The target is a eukaryotic peptidylprolyl isomerase.

Target sequence: MQTTGSGIQYQVTKQGDGGAKPPKGTKVKAHYTGWLKGFNDGPAFDSSRTKGRFFEFQAGVGQVIPGWDEMICDMTKGEARNIILPPNMAYGSRGAGGVIPPNATLYFEMELVDF

Starting nanobody binder, numbered sequentially along the chain: EVQLVESGGGLVQAGDSLRLSCTASGRTFSVPLMAWFRQAPGKEREFVSVIRWKDGSTDYADSVRGRFSISADSAKNTVYLQMNSLKPEDTAVYYCAVSRNSSLNDNYGLILFPHWGQGTQVTVSS

In silico complex, binder last:
Amino acid sequence: MQTTGSGIQYQVTKQGDGGAKPPKGTKVKAHYTGWLKGFNDGPAFDSSRTKGRFFEFQAGVGQVIPGWDEMICDMTKGEARNIILPPNMAYGSRGAGGVIPPNATLYFEMELVDF
Amino acid sequence: EVQLVESGGGLVQAGDSLRLSCTASGRTFSVPLMAWFRQAPGKEREFVSVIRWKDGSTDYADSVRGRFSISADSAKNTVYLQMNSLKPEDTAVYYCAVSRNSSLNDNYGLILFPHWGQGTQVTVSS
């Protein structure tokens, strides 16, 4: 895995088209699955794949947790990654009531489907 | 920093109504969406309803459409969830969450909502 200056660890699991990366503010379509303990370790806490619909948001403008904004803006169309987000790139000391505990490291598989 | 406090939960019988409140404090003025989610024992958290702060537009999960109504009082920084015709399957901890995304669509994933309340229990007995 590679480590960013912000402390995100990631590994490209599927190569994208090698073209443009989403400019800030671009509406993107993604898929993801998230875990608390490790990739595919225990039940996912969330997934767009079980819903059968793309997850859509504007990249790089704070609509998602910070680690997601950093990662998605560095991907090309069709790229998938495994990412490990430290708490400060996710939900921090607050967590997300009942689901994400305080100071949790999060594990995601994510895919940039289209933009 | 945004803080969210839910209230209004309780034990009711099937067919009853309840109204939940979520009061936001801190930097809530700039948050476009406020939503309700719920989590029943042993189940994944599911989306319930969302309201767009700016214009009052709403969306609902199919399982609650026509029974639940979301509304907002901007003067009090409060969002309400009116739950009518409650069923035992509505039993869950209900969570309020906020998002900087302004789009109303069917895919309200956890990562869209960086800030969450601590939850309020709703129990519906038959």

The structures here are modeled rather than measured, so read every effect on binding as a prediction.

## Mutant 1: N107->D

Can you say whether N107->D, in the binder's CDR3 loop, raises binding?

Prediction: It does. The starting design has no reliable modeled pose, whereas here D107 rests against the target's K51 and forms a salt bridge with it. A negative charge facing this lysine plausibly helps anchor the loop. This mutant becomes the reference, the best design so far, on which the next mutation is made.

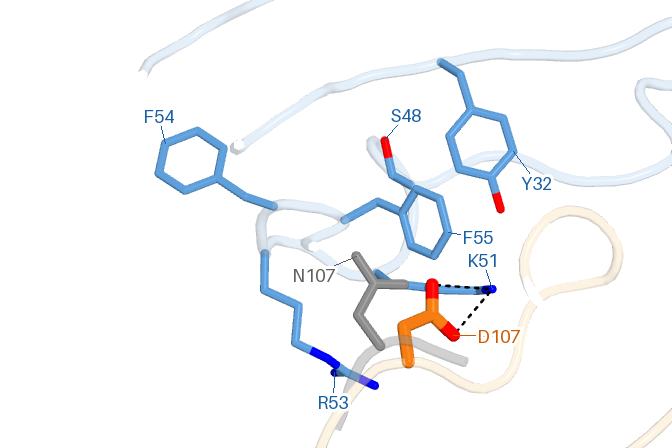
N107->D near the target's K51 and R53, with the old side chain gray, the new one orange and target residues blue. Throughout, dashed lines are the polar contacts of just the one model drawn; the text counts only contacts that most of the models share.

## Mutant 2: G109->P

Before G109->P in CDR3 goes on an order sheet, does it hurt binding?

Prediction: No, it helps. Glycine only grazes the target's Y32, D46 and K51, while proline lies against the target's F55. Its ring offers a nonpolar surface to that aromatic side chain and may also stiffen the loop. P109 joins D107 in the reference.

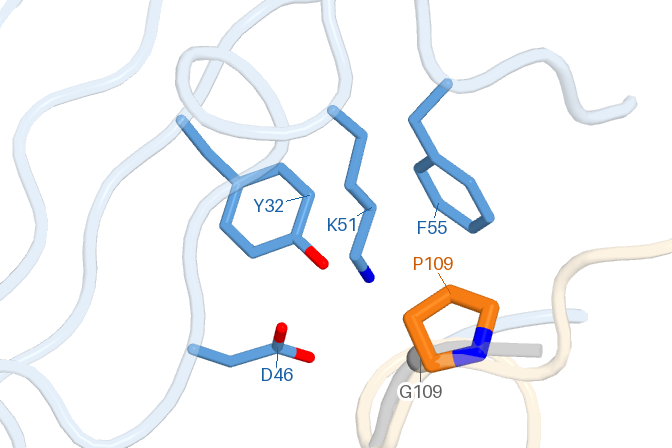
G109->P with the target's Y32, D46, K51 and F55.

## Mutant 3: F113->T

Up, down or flat: where does binding go after F113->T in CDR3?

Prediction: Far down. F113 makes only glancing contact with the target's Y91, yet with threonine the binder has no dependable pose. So light a contact does not explain the loss; the ring may instead support the loop's shape. F113 stays.

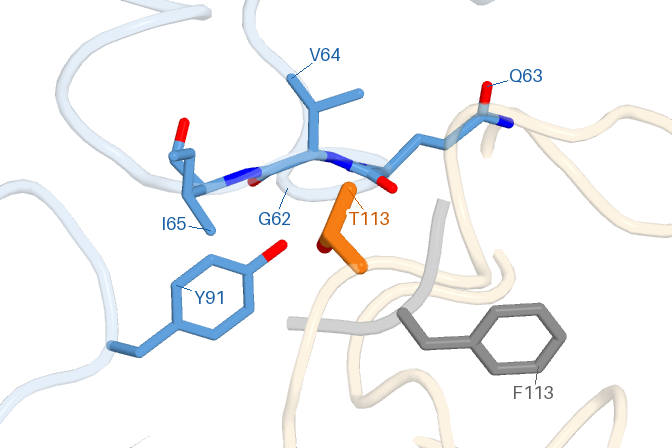
F113->T overlaid on the reference pose, near the target's V64, I65 and Y91.

## Mutant 4: R100->K

Would one anticipate the CDR3 mutant R100->K to bind less well than the reference?

Prediction: No, comparable binding is anticipated. Both long, positive side chains lean on the target's Q63, so the guanidinium group seems dispensable. The binder's P114 also settles against the target's Q63 and V64, without evident benefit. The reference is unchanged.

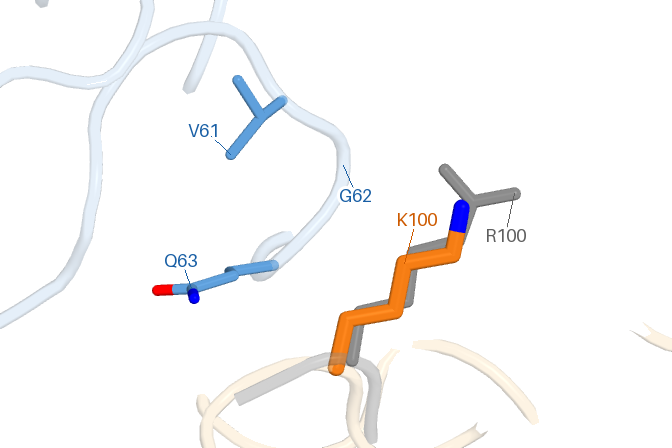
R100->K beside the target's V61, G62 and Q63.

## Mutant 5: I111->G + F113->Y

Does the CDR3 pair I111->G + F113->Y raise binding?

Prediction: It doesn't; it lowers it. I111 nestles among the target's Y32, F55, V64, I65 and W68, a hydrophobic pocket that glycine can only skim. Y113 brushes the target's Y91 as phenylalanine does, and the binder's D107 loses its salt bridge. The emptied pocket is a likely cause, but the two mutations cannot be separated here. Neither is kept.

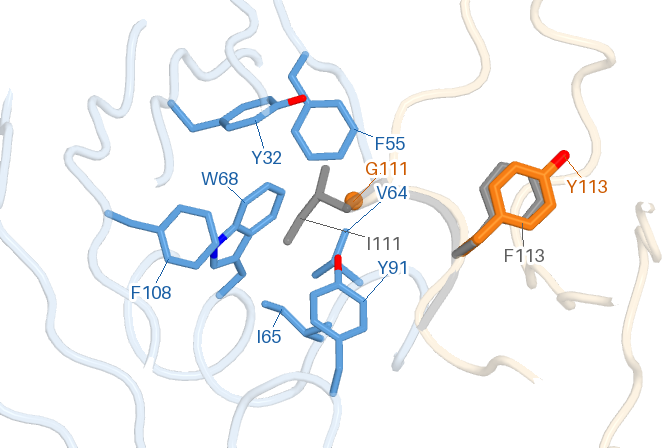
I111->G + F113->Y with target residues including Y32, F55, W68 and Y91.

## Mutant 6: F113->H

Before anyone orders F113->H, does it hurt binding?

Prediction: Yes, binding suffers. The faint contact with the target's Y91 gives way to an uncertain pose. Histidine is aromatic but smaller and more polar than phenylalanine, which suggests that a ring alone is not enough. F113 remains.

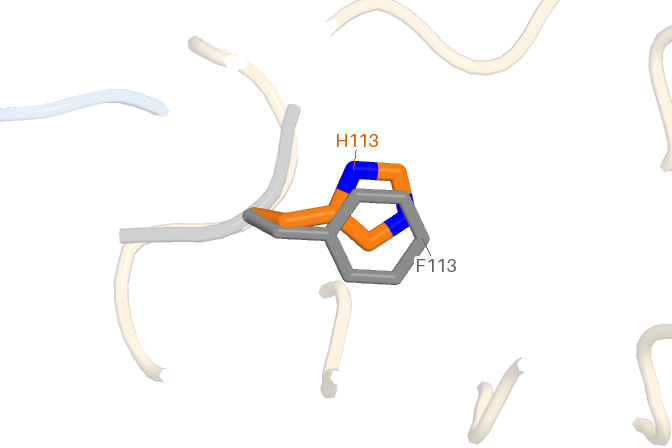
F113->H, with no target residue near enough to be drawn.

## Mutant 7: D106->S

Is binding up, down or flat after D106->S in CDR3?

Prediction: Flat. D106 forms a salt bridge with the target's R53, and serine makes no lasting contact with the target. Water competes for exposed charges, which may be why this pair is worth so little. The reference keeps D106.

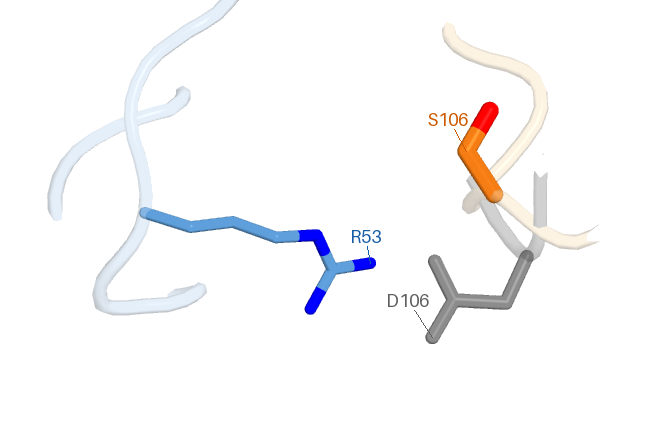
D106->S beside the target's R53.

## Mutant 8: F113->R

Would one expect F113->R to bind less well than the reference?

Prediction: Yes, much weaker binding is expected. The phenyl ring by the target's Y91 becomes a flexible, charged chain, and no trustworthy pose emerges. Bulk apparently cannot stand in for a large, mostly nonpolar ring. The mutation is dropped.

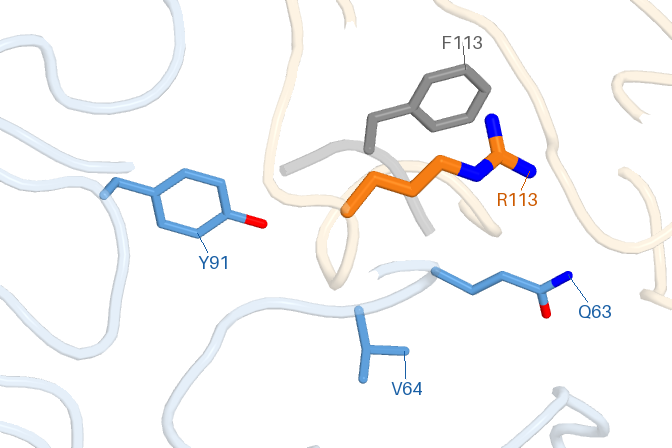
F113->R near the target's Q63, V64 and Y91.

## Mutant 9: L110->Y

Can you tell whether L110->Y in CDR3 raises binding?

Prediction: It doesn't; binding falls. Leucine fits against the target's F45, A96 and I100. Tyrosine keeps F45 and the backbone hydrogen bonds to the target's D46 and Y91, but trades A96 and I100 for the target's V99. A branched aliphatic side chain probably suits this nonpolar patch better than a long, flat ring. L110 stays.

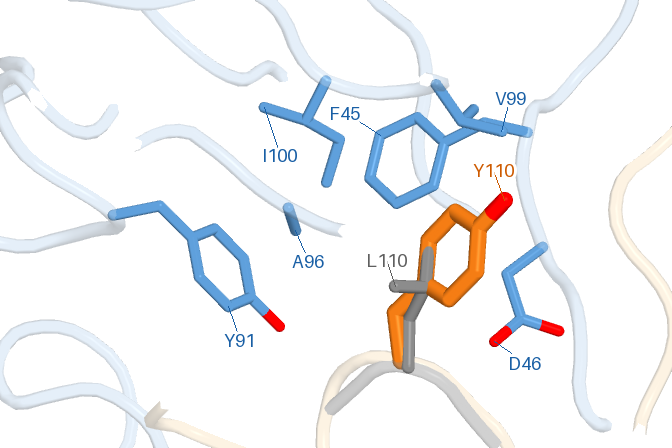
L110->Y with the target's F45, D46, Y91, A96, V99 and I100.

## Mutant 10: P109->G + L112->H

Before P109->G + L112->H goes on the order sheet, does this CDR3 pair hurt binding?

Prediction: No, it is essentially neutral. Glycine gives up proline's contact with the target's F55, while H112 lies on F55 as leucine does, and the binder's P114 gains contact with the target's V64. Since proline improves on glycine in mutant 2, histidine may be offsetting its removal, though the contacts do not show clearly how. The reference stands.

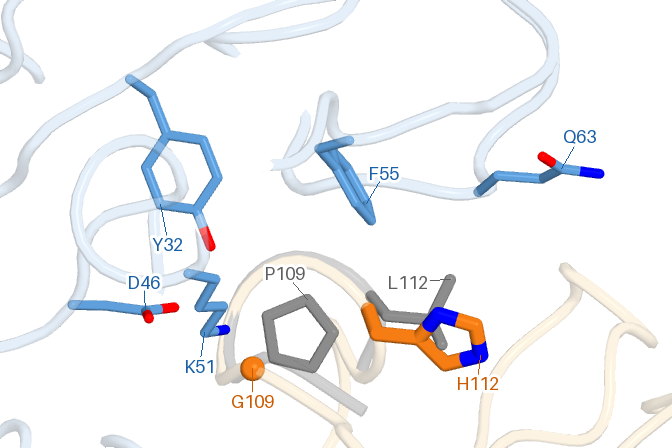
P109->G + L112->H near the target's D46, K51, F55 and Q63.

## Mutant 11: P114->L

Up, down or flat: what does P114->L in CDR3 do to binding?

Prediction: Flat. Proline sits loosely by the target's G62, Q63, V64, I65 and Y91, whereas leucine presses on V64 and I65. The closer hydrophobic contact brings no clear gain, perhaps because the loop loses proline's rigidity. Leucine is not carried forward.

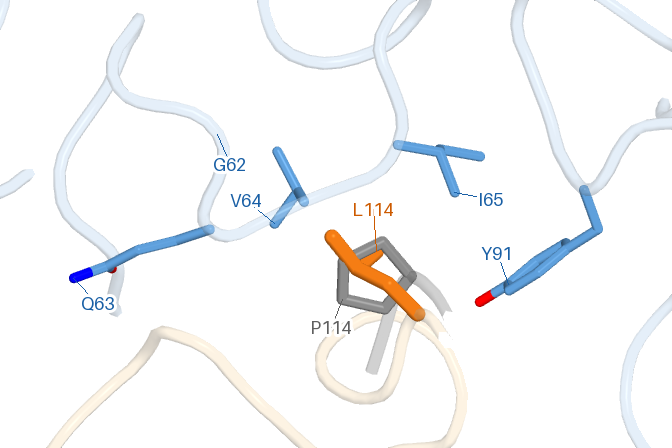
P114->L with the target's G62, Q63, V64, I65 and Y91.

## Mutant 12: P109->S + L110->Y

Would one anticipate weaker binding from P109->S + L110->Y than from the reference?

Prediction: Yes, weaker binding is anticipated. Serine keeps contact with the target's F55 and adds hydrogen bonds to its Y32 and K51. Y110 again misses the target's A96 and I100, and now lacks the backbone hydrogen bond to its D46. The binder's I111 also slips off the target's I65. L110->Y is unfavorable alone, and serine's new bonds do not rescue it. Both are dropped.

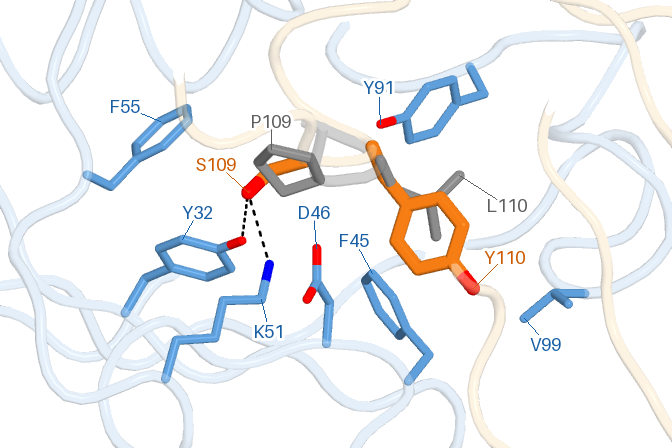
P109->S + L110->Y with target residues including Y32, F45, K51 and F55.

## Mutant 13: I111->Y

Does I111->Y raise binding?

Prediction: It doesn't; it lowers it sharply. Isoleucine occupies the pocket lined by the target's Y32, F55, V64, I65 and W68, but with tyrosine the model finds no convincing pose. The larger, hydroxyl-tipped ring probably cannot fit there. The reference is retained.

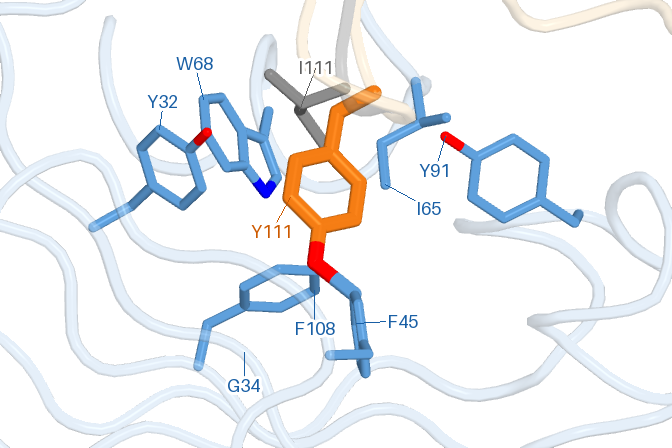
I111->Y near the target's Y32, I65, W68 and F108.

## Mutant 14: N101->R

Before N101->R in CDR3 is ordered, does it hurt binding?

Prediction: No, it makes little difference. Arginine rests on the target's Q63 just as asparagine does, and its charge finds no salt bridge. The binder's D107 stops packing against the target's K51, at no apparent net cost. N101 stays.

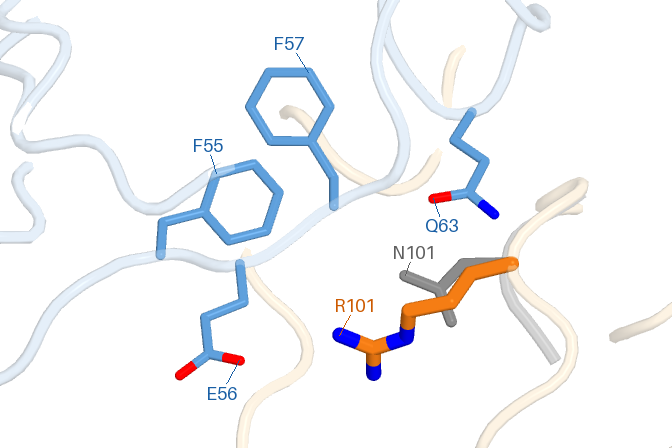
N101->R with the target's F55, E56, F57 and Q63.

## Mutant 15: F113->D

Does binding go up, go down or stay flat after F113->D?

Prediction: It goes far down. A small, charged side chain replaces the ring by the target's Y91, and the pose becomes unreliable. Of the replacements at 113, only tyrosine, in mutant 5, retains a credible pose, consistent with a structural role for a large aromatic ring. F113 is kept.

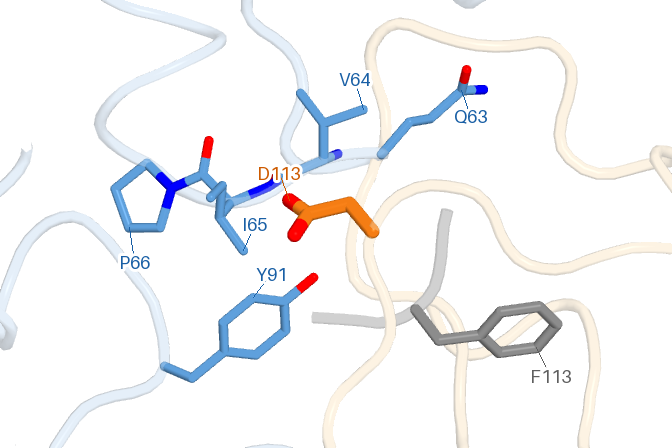
F113->D overlaid on the reference pose, near the target's Q63, V64, I65 and Y91.

## Mutant 16: R100->Y + I111->L

Would one expect R100->Y + I111->L to bind less well than the reference?

Prediction: No, one would expect much better binding. Tyrosine takes over arginine's contact with the target's Q63. Leucine keeps the target's Y32, F55, I65 and W68, and exchanges V64 for the target's F108. Elsewhere, the binder's Q118 meets the target's R94, and the binder's L110 loses its backbone hydrogen bond to the target's D46.

Leucine's different branching may suit the pocket, and tyrosine may give Q63 a broader surface, but neither mutation is tested alone. Both enter the reference.

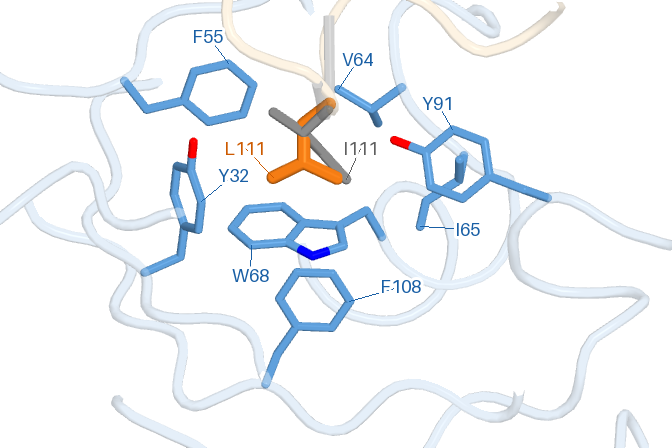
I111->L among the target's Y32, F55, V64, I65, W68, Y91 and F108.

## Mutant 17: P114->T

Can you say whether P114->T raises binding?

Prediction: It does. Threonine replaces proline's loose contacts with firmer packing on the target's V64. The binder's L110 gains the target's V99, while the binder's Q118 leaves the target's R94. Leucine at 114 also reaches V64, without benefit on the earlier reference, so that contact alone is an incomplete explanation. Threonine's compact shape may let the loop settle better. T114 is kept.

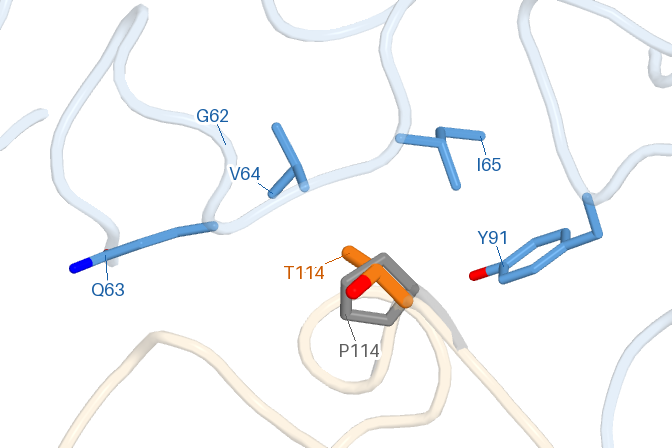
P114->T with the target's G62, Q63, V64, I65 and Y91.

## What the target wants

The best design overall is mutant 17, carrying R100->Y + N107->D + G109->P + I111->L + P114->T. It has a confidently modeled interface and is predicted to bind far better than the start.

Final sequence: EVQLVESGGGLVQAGDSLRLSCTASGRTFSVPLMAWFRQAPGKEREFVSVIRWKDGSTDYADSVRGRFSISADSAKNTVYLQMNSLKPEDTAVYYCAVSYNSSLNDDYPLLLFTHWGQGTQVTVSS

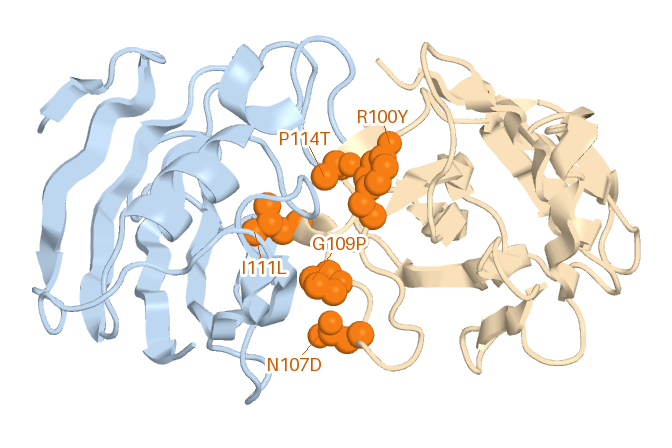
The whole final complex, with the target pale blue, the binder pale orange and side chains that differ from the start as orange spheres.

The predictions favor a CDR3 with two medium-sized aliphatic anchors. The binder's L111 fills the pocket of the target's Y32, F55, I65, W68 and F108. The binder's L110 covers the target's F45, Y91, A96, V99 and I100, with a backbone hydrogen bond to Y91.

Around these anchors, they favor an aspartate at binder position 107 for the target's K51, proline at 109 beside L112 on the target's F55, and threonine at 114 on the target's V64. The binder's Y100 and N101 pack on and hydrogen-bond to the target's Q63, Y100 through a backbone bond. Phenylalanine is favored at 113, although it hardly touches the target.

The framework adds contacts that no mutation tests. The binder's E1 forms a salt bridge with the target's R94, and its R45, Y95 and W116 lie against the target's Y91 and A96-to-V99 stretch.

The predictions argue against tyrosine at binder position 110 or 111, against small, polar or charged replacements for F113, and probably against emptying the pocket with glycine at 111. Positions 101 and 106 look more forgiving, and added contacts alone do not guarantee better predicted binding.